Biochemist: The target is a redoxin domain-containing protein from Micromonospora: MSVISLFNLVLGMGIIRRLREHTEILAGSGSQEGLTQPGHRIDDVAVATLGGGTFARDSLAGPTLVAFFMPGCAGCKIALPEFIREVGQGRYAGHRVIGVVNGSGEEADALRDQLAALVDTVVPTATRDVIKAFDSSVYPAFYVIDETGTIRQSSTKLAEIDLPVPAVAGN

The starting design is a nanobody, numbered sequentially rather than by an antibody scheme: QLQLVESGGGLVQAGGSLRLSCTASGSTFSMGWFRQGPGKEREFVAYIIVSSGKTYYADSVKGRFTISRDNAKNTLYLQMNSLKSEDTAVYYCAARGPGYNNPLVWGKGTRVTVSS

Predicted starting complex, target first:
């Protein structure tokens, strides 16, 4: 083996190591443990929401924002006021917005009622089914799904979710 | 199509009281109030779930503001007591109708000015 061939092999291995490091950095910048990544289709689910609505993967008519909260979670204490503010400013116009609260008891019921005043919110008895369908175990979590139920964006930070411009006023 | 009409805004001295009203043209699942102060973003004030009567308030208004509803008149009220200059804002009524895919519907707003 020539000295040139050995040198190229060592350089090639160094470049591969640097590319792996860059790939890990890029992959980690938008991902988090317990947060399902874009590209995944949610499992089949069909559940009631408070106020007489439904959320069903196979009946989606357009882009849907699904927000997961849990009572007592530190990140949720920060994110919930932000979410309420963004709803109040009309930032999610053009999306259906679904709230999901993981938990039982008085604090969970209060949080669920707070969300239900503003957005469609999954009934308490169906929450586990939605959590399983998303395979979501971090709180808070925000998903944008398309009409096929495929996750197009996911983040634990609401500010990282791309906010599309409303299609038509008064629709 | 759900429409909301607010009334009751005006000028009031600090420490005073004012009552806002909002009448809805149809059935609602929830009704509430947001406000936008000078140079500020719109913020949540209070809301009520129509069927249960449960109420929720922003921390900045708890104990001073009371939200209520007259179901027969389809009218939401906000009783504002112990008003502060920081309460100066345009107050917007917001509501959701019952059923599938019901976004918030907004009134045009009513201006409240609290003078010191």
């Amino acid at each position: 083996m020539s000295v040139i061939s050995l040198f190229n092999l060592v350089l090639g291995m160094g470049i591969i190591r640097r590319l792996r490091e860059h790939t890990e950095i890029l992959a980690g910048s938008g991902s988090q443990e317990g947060l399902t990544q874009p590209g995944h289709r949610i499992d089949d689910v069909a559940v009631a929401t408070l106020g007489g609505g439904t959320f069903a993967r196979d009946s989606l008519a357009g882009p849907t924002l699904v927000a997961f909260f849990m009572p007592g979670c530190a990140g949720c204490k920060i994110a919930l006021p932000e979410f309420i503010r963004e709803v109040g400013q009309g930032r999610y116009a053009g999306h259906r917005v679904i709230g999901v609260v993981n938990g039982s008891g008085e604090e969970a019921d209060a949080l669920r009622d707070q969300l239900a005043a503003l957005v469609d919110t999954v009934v308490p008895t169906a929450t586990r089914d939605v959590i399983k369908a998303f395979d979501s175990s971090v709180y808070p979590a925000f998903y944008v799904i398309d009409e096929t139920g495929t996750i197009r964006q996911s983040s634990t930070k609401l500010a990282e979710i791309d906010l599309p411009v409303p299609a038509v006023a008064g629709n | 199509q759900l429409q909301l009409v607010e009334s009751g805004g005006g000028l009031v001295q600090a420490g005073g009281s004012l009552r806002l009203s909002c009448t809805a043209s149809g059935s609602t699942f929830s009704m509430g109030w947001f406000r936008q102060g000078p140079g500020k973003e719109r913020e949540f004030v209070a809301y009520i779930i129509v069927s249960s009567g449960k109420t929720y308030y922003a921390d900045s208004v708890k104990g001073r503001f009371t939200i209520s509803r007259d179901n027969a008149k389809n009218t939401l009220y906000l009783q504002m007591n112990s008003l502060k200059s920081e309460d100066t804002a345009v107050y917007y009524c917001a509501a959701r109708g019952p059923g599938y895919n019901n976004p918030l519907v907004w009134g045009k707003g009513t201006r409240v000015t609290v003078s010191s």

How does it sit?

Structural biologist: All structures here are computed, and each outcome comes from comparing predicted interfaces, with nothing measured. The nanobody gathers around a helix end at target A116, A117 and L118. Binder F29 covers A116 and the nearby L50 and G51, binder S30, Y47 and I49 surround A117, and binder F34 and L104 meet L118. Binder R96 hydrogen-bonds to the backbone of target A116 and forms a salt bridge with D120. The target has its own R96, which lies against binder Y100 and N101.

Biochemist: What does the binder mutation P98Q do?

Structural biologist: It ranks better and becomes the baseline. Proline and glutamine both only graze target G51, so the contacts don't explain the gain.

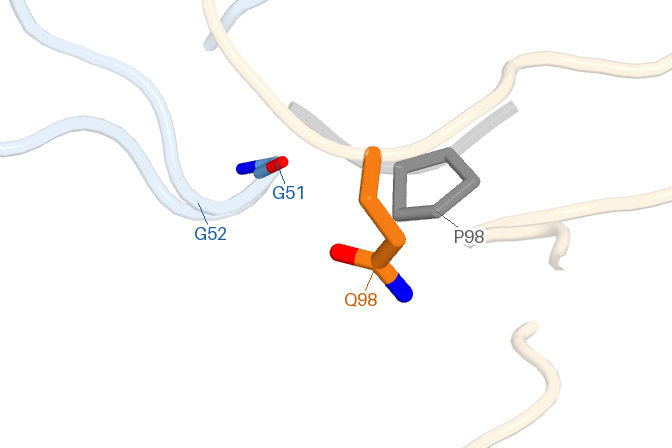
P98Q beside target G51 and G52, with the old side chain gray, the new one orange and target residues blue. Here and below, any dashes link polar atoms that lie close in one sampled model; the text goes by what most predictions agree on, which may be fewer bonds.

Biochemist: And adding Y56N with P103Y?

Structural biologist: Computed binding goes up, and both are kept. Y56 packs against target D113 and hydrogen-bonds to it, whereas N56 just brushes Q114. Binder position 103 goes from no steady contact to a faint one with target N171. Neither change offers an obvious reason for the improvement.

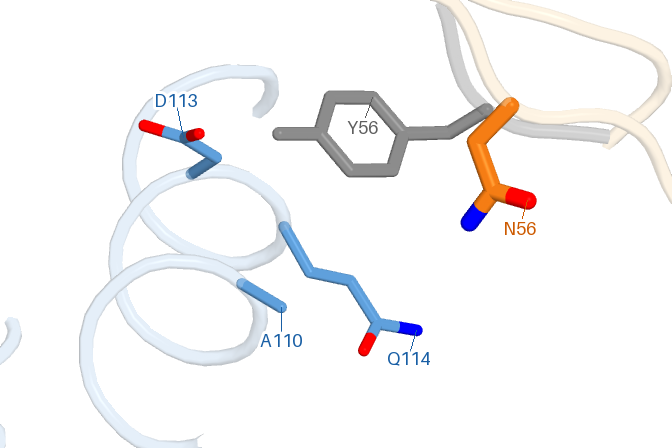
Y56N near target A110, D113 and Q114.

Biochemist: What about Y100D with N102Y?

Structural biologist: This mutant is expected to be a stronger binder and is the new baseline. Y100, by now hydrogen-bonded to the backbone of target S59, becomes an aspartate with no steady partner. Where N102 makes only glancing contacts, Y102 lies against target R96 and D120 and hydrogen-bonds to that arginine. Binder Y103 settles against it too. Aromatic rings suit arginine's flat charged group, which may explain the gain, though the two mutations aren't separated.

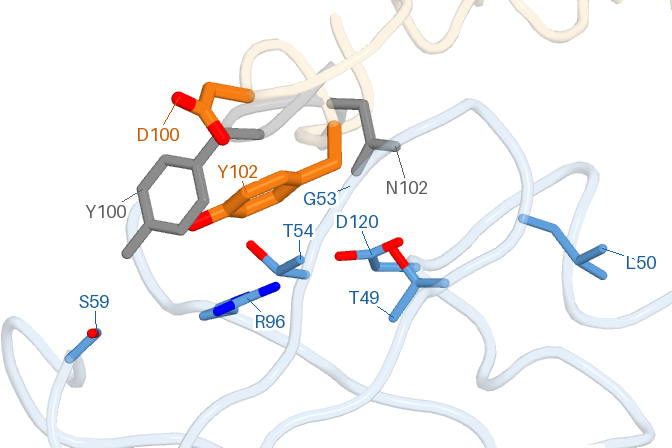
Y100D and N102Y, with target residues including S59, R96 and D120.

Biochemist: How do Y103D and L104A fare?

Structural biologist: They rank far worse, so the baseline stays. Y103 rests on target H95 and R96, and L104 on target L118, but the mutant can't be placed with confidence. Shrinking both side chains plausibly removes too much packing.

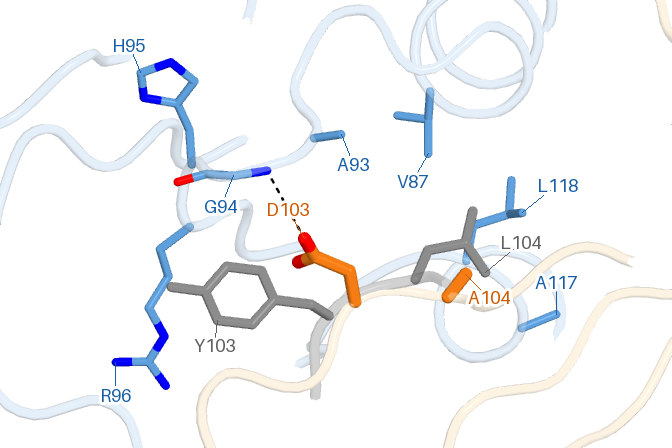
Y103D and L104A, with target residues including H95, R96 and L118.

Biochemist: Suppose we take I49N with Y103R.

Structural biologist: By the model, that is far less likely to bind, and it is dropped. No reliable pose emerges, so I can only infer why. Asparagine puts a polar group where I49 covers the methyl of target A117, and arginine brings positive charge toward target R96. Either could hurt.

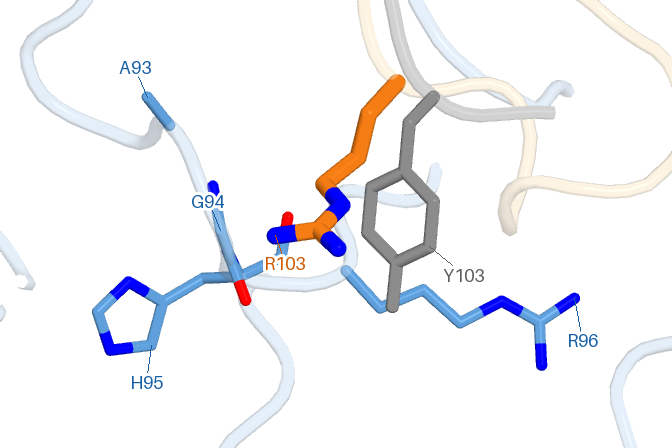
Y103R laid onto the baseline's pose, near target A93, G94, H95 and R96.

Biochemist: And I49L with G99P?

Structural biologist: Computed binding falls sharply, and neither is kept. In the baseline, I49 touches target A117, and G99 makes a backbone-to-backbone hydrogen bond with target G51. Proline lacks an amide hydrogen and restricts the loop, while leucine branches differently from isoleucine. Without a trustworthy mutant structure, both remain suspects.

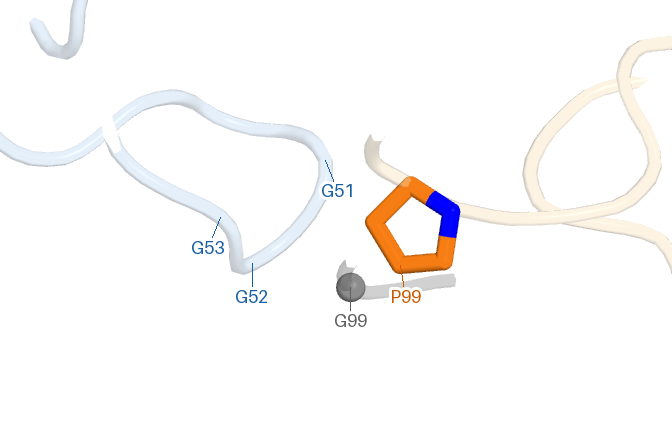
G99P beside target G51, G52 and G53.

Biochemist: What happens with S30W and R96S?

Structural biologist: The mutant ranks far below the baseline and has no dependable pose. S30 hydrogen-bonds to the backbone of target A117, where tryptophan may not fit. Binder R96 runs along target L118 and V119 while bonding to A116 and D120, and serine has neither the reach nor the charge to imitate it.

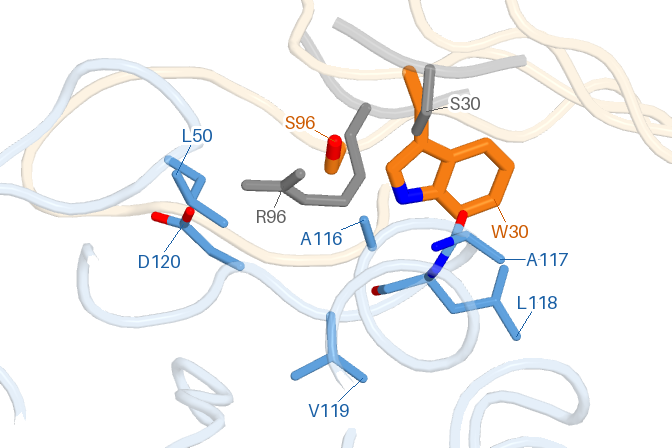
Binder S30W and R96S, with target L50 and A116 through D120.

Biochemist: How about S30A with K54F?

Structural biologist: That is expected to be a weaker binder, so it is set aside. A30 still touches target A117 but loses the hydrogen bond, and F54 replaces a salt bridge to target D113 with simple packing. Binder Y47 and R96 gain some packing, yet target R96 loses its hydrogen bond from Y102 and its contact with Y103. The added packing apparently doesn't repay those losses.

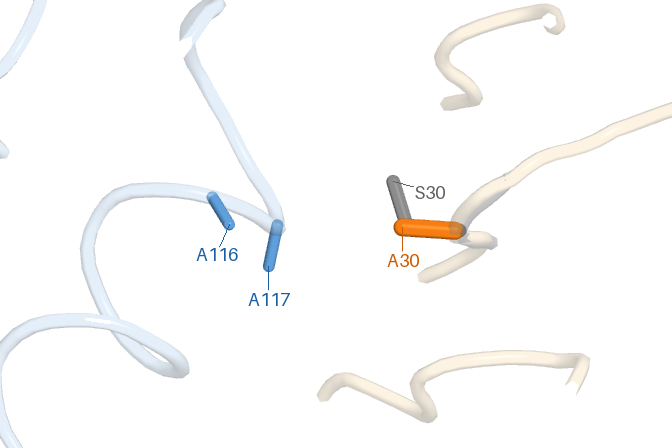
S30A next to target A116 and A117.

Biochemist: What do F29M and Y47F do together?

Structural biologist: Computed binding goes down, and the baseline holds. M29 meets target L50, G51 and A116, just as F29 does. F47 lacks the hydroxyl that bonds to the backbone of target Q114, and its packing shifts from Q114 and A117 to A117 and L118. Binder F44 gains contacts with target I84 and L118, while Y102 loses its hydrogen bond to target R96. The lost bonds may matter, but so may the missing ring at 29.

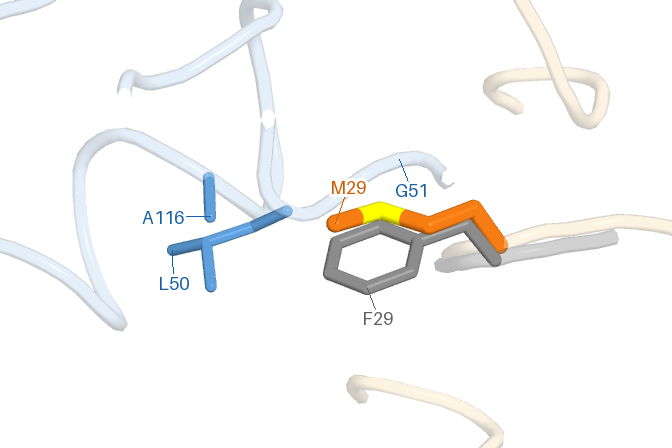
F29M with target L50, G51 and A116.

Biochemist: And R96F with Q98L?

Structural biologist: The model finds this mutant much less likely to bind, and it is discarded. Its placement is uncertain. Q98 has only a marginal contact with target G51 to lose, whereas phenylalanine can't reproduce the binder arginine's bonds to target A116 and D120. That suggests a cause without isolating it.

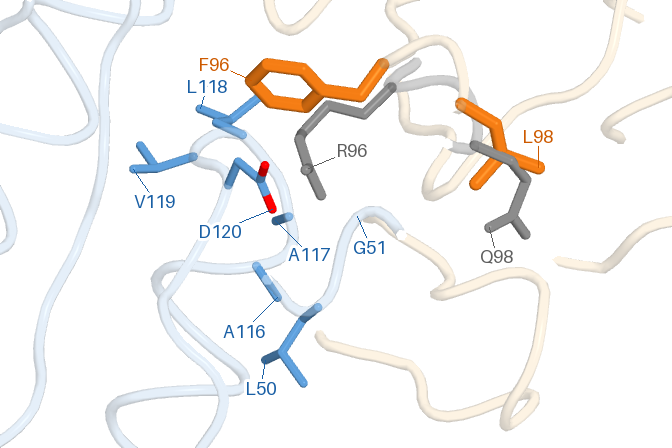
Binder R96F and Q98L, with target L50, G51 and A116 through D120.

Biochemist: What about L104M alone?

Structural biologist: It ranks far worse, so leucine stays. Both side chains pack against target L118, leaving the size of the drop unexplained. Perhaps branched leucine fits there in a way that the longer, more flexible methionine doesn't.

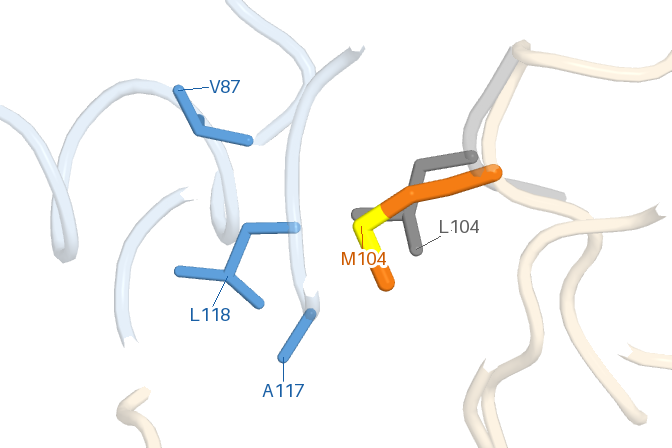
L104M near target V87, A117 and L118.

Biochemist: How does F29T with Y103P compare?

Structural biologist: It is expected to be a much weaker binder and isn't carried forward. There is no convincing pose to inspect. Threonine offers far less surface than F29 to target L50, G51 and A116, and proline removes the aromatic ring lying on target H95 and R96. The starting design does dock with P103, but in a different loop sequence.

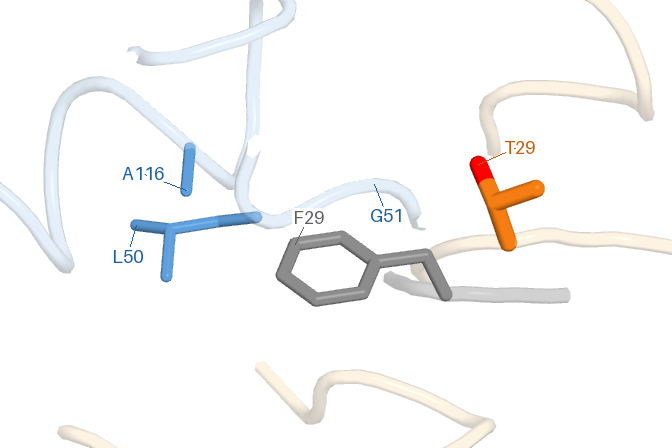
F29T beside target L50, G51 and A116.

Biochemist: And Y47H?

Structural biologist: Computed binding is about the same, and the baseline keeps tyrosine. Histidine still lies against target Q114 and A117, without the hydrogen bond to the Q114 backbone, and binder R96 picks up contact with A117. That bond seems dispensable, at least when a polar ring preserves the packing.

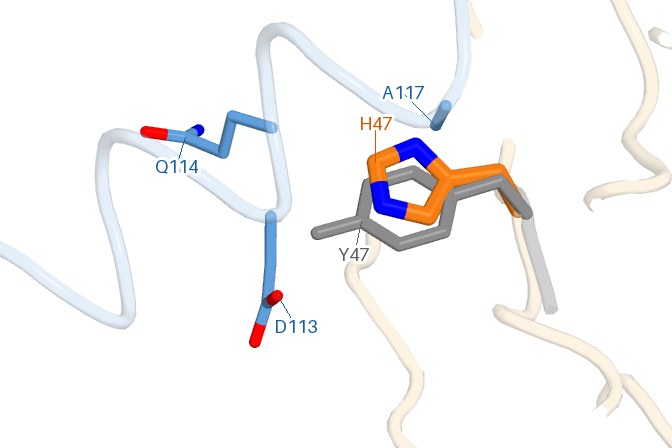
Y47H with target D113, Q114 and A117.

Biochemist: What comes of F29L with Q98S?

Structural biologist: A large fall in computed binding, so both are dropped. The model can't settle on a pose. Leucine is hydrophobic but may not cover target L50, G51 and A116 as a flat ring does. I can't dismiss Q98S either, since P98Q shows that this position can matter while scarcely reaching target G51.

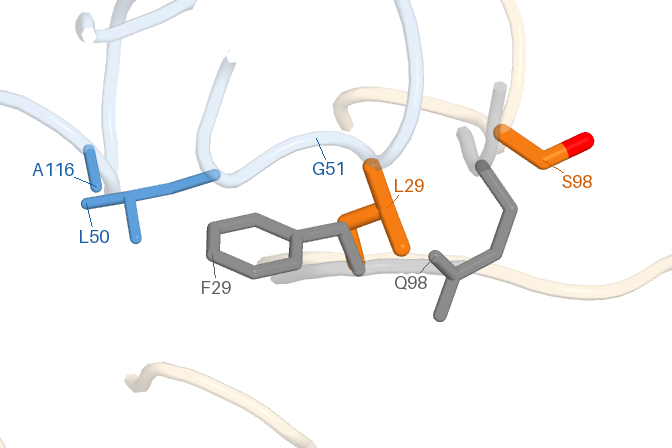
F29L and Q98S near target L50, G51 and A116.

Biochemist: And F29Q with S30F?

Structural biologist: This pair ranks much worse and is left behind. With no credible pose, I'm reasoning from the baseline. Glutamine puts a polar amide on the nonpolar patch around target L50, while phenylalanine adds bulk at target A117 and removes serine's hydroxyl.

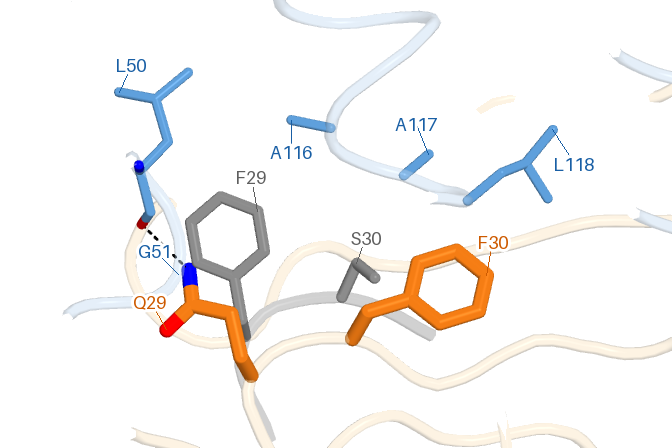
F29Q and S30F, with target L50, G51 and A116 through L118.

Biochemist: What about K54S with Q98P?

Structural biologist: It ranks about level with the baseline, which stays. S54 hydrogen-bonds to target D113 in place of the salt bridge, and P98 grazes target G51 as glutamine does. Binder R96 trades its salt bridge with target D120 for a hydrogen bond to the V119 backbone, and Y103 leaves target R96. Hydrogen bonds may be standing in for the salt bridges, or the two mutations may offset each other.

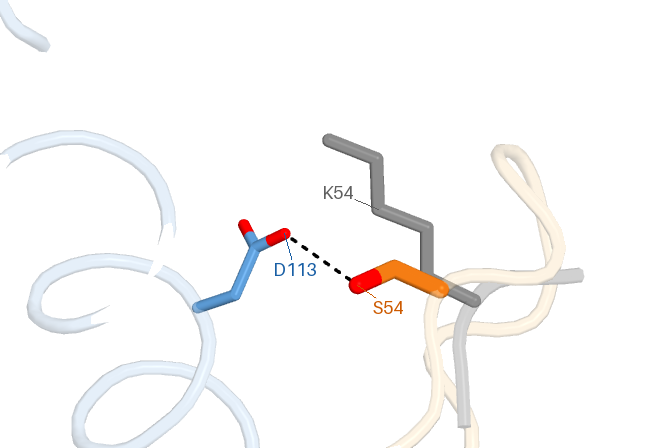
K54S beside target D113.

Biochemist: Which design comes out best overall?

Structural biologist: The one carrying Y56N, P98Q, Y100D, N102Y and P103Y. It ranks far better than the start, and its predicted interface is confident. Its sequence is: QLQLVESGGGLVQAGGSLRLSCTASGSTFSMGWFRQGPGKEREFVAYIIVSSGKTNYADSVKGRFTISRDNAKNTLYLQMNSLKSEDTAVYYCAARGQGDNYYLVWGKGTRVTVSS

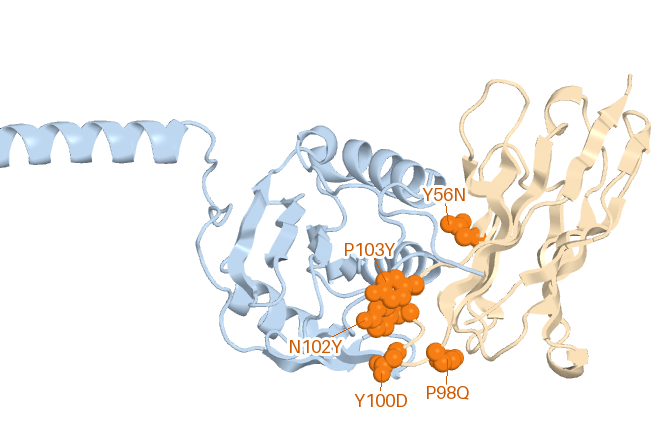
The whole final complex, with the target pale blue, the binder pale orange and side chains that differ from the start as orange spheres.

Biochemist: So what does this target want from a binder?

Structural biologist: The predictions favor closely fitted nonpolar side chains around target A116 to L118: phenylalanine at binder 29, isoleucine at 49 and leucine at 104, with the unvaried F34 and W106 covering nearby target G88. They also favor hydrogen bonds to the target's exposed backbone, from a small serine at 30, a long arginine at 96 and glycine at 99. Beside that core, they favor tyrosines at 102 and 103 against target R96, and glutamine at 98 for reasons the contacts don't reveal.

There appears to be some room at binder 47 for another polar ring, and perhaps at 54 for another hydrogen-bond donor to target D113. The modelled results argue against bulk at 30, proline at 99, charge at 103, or giving up the ring at 29 or the arginine at 96, though each of those warnings comes from paired mutations. The clearest single warning is at 104, where even methionine is predicted to weaken binding greatly.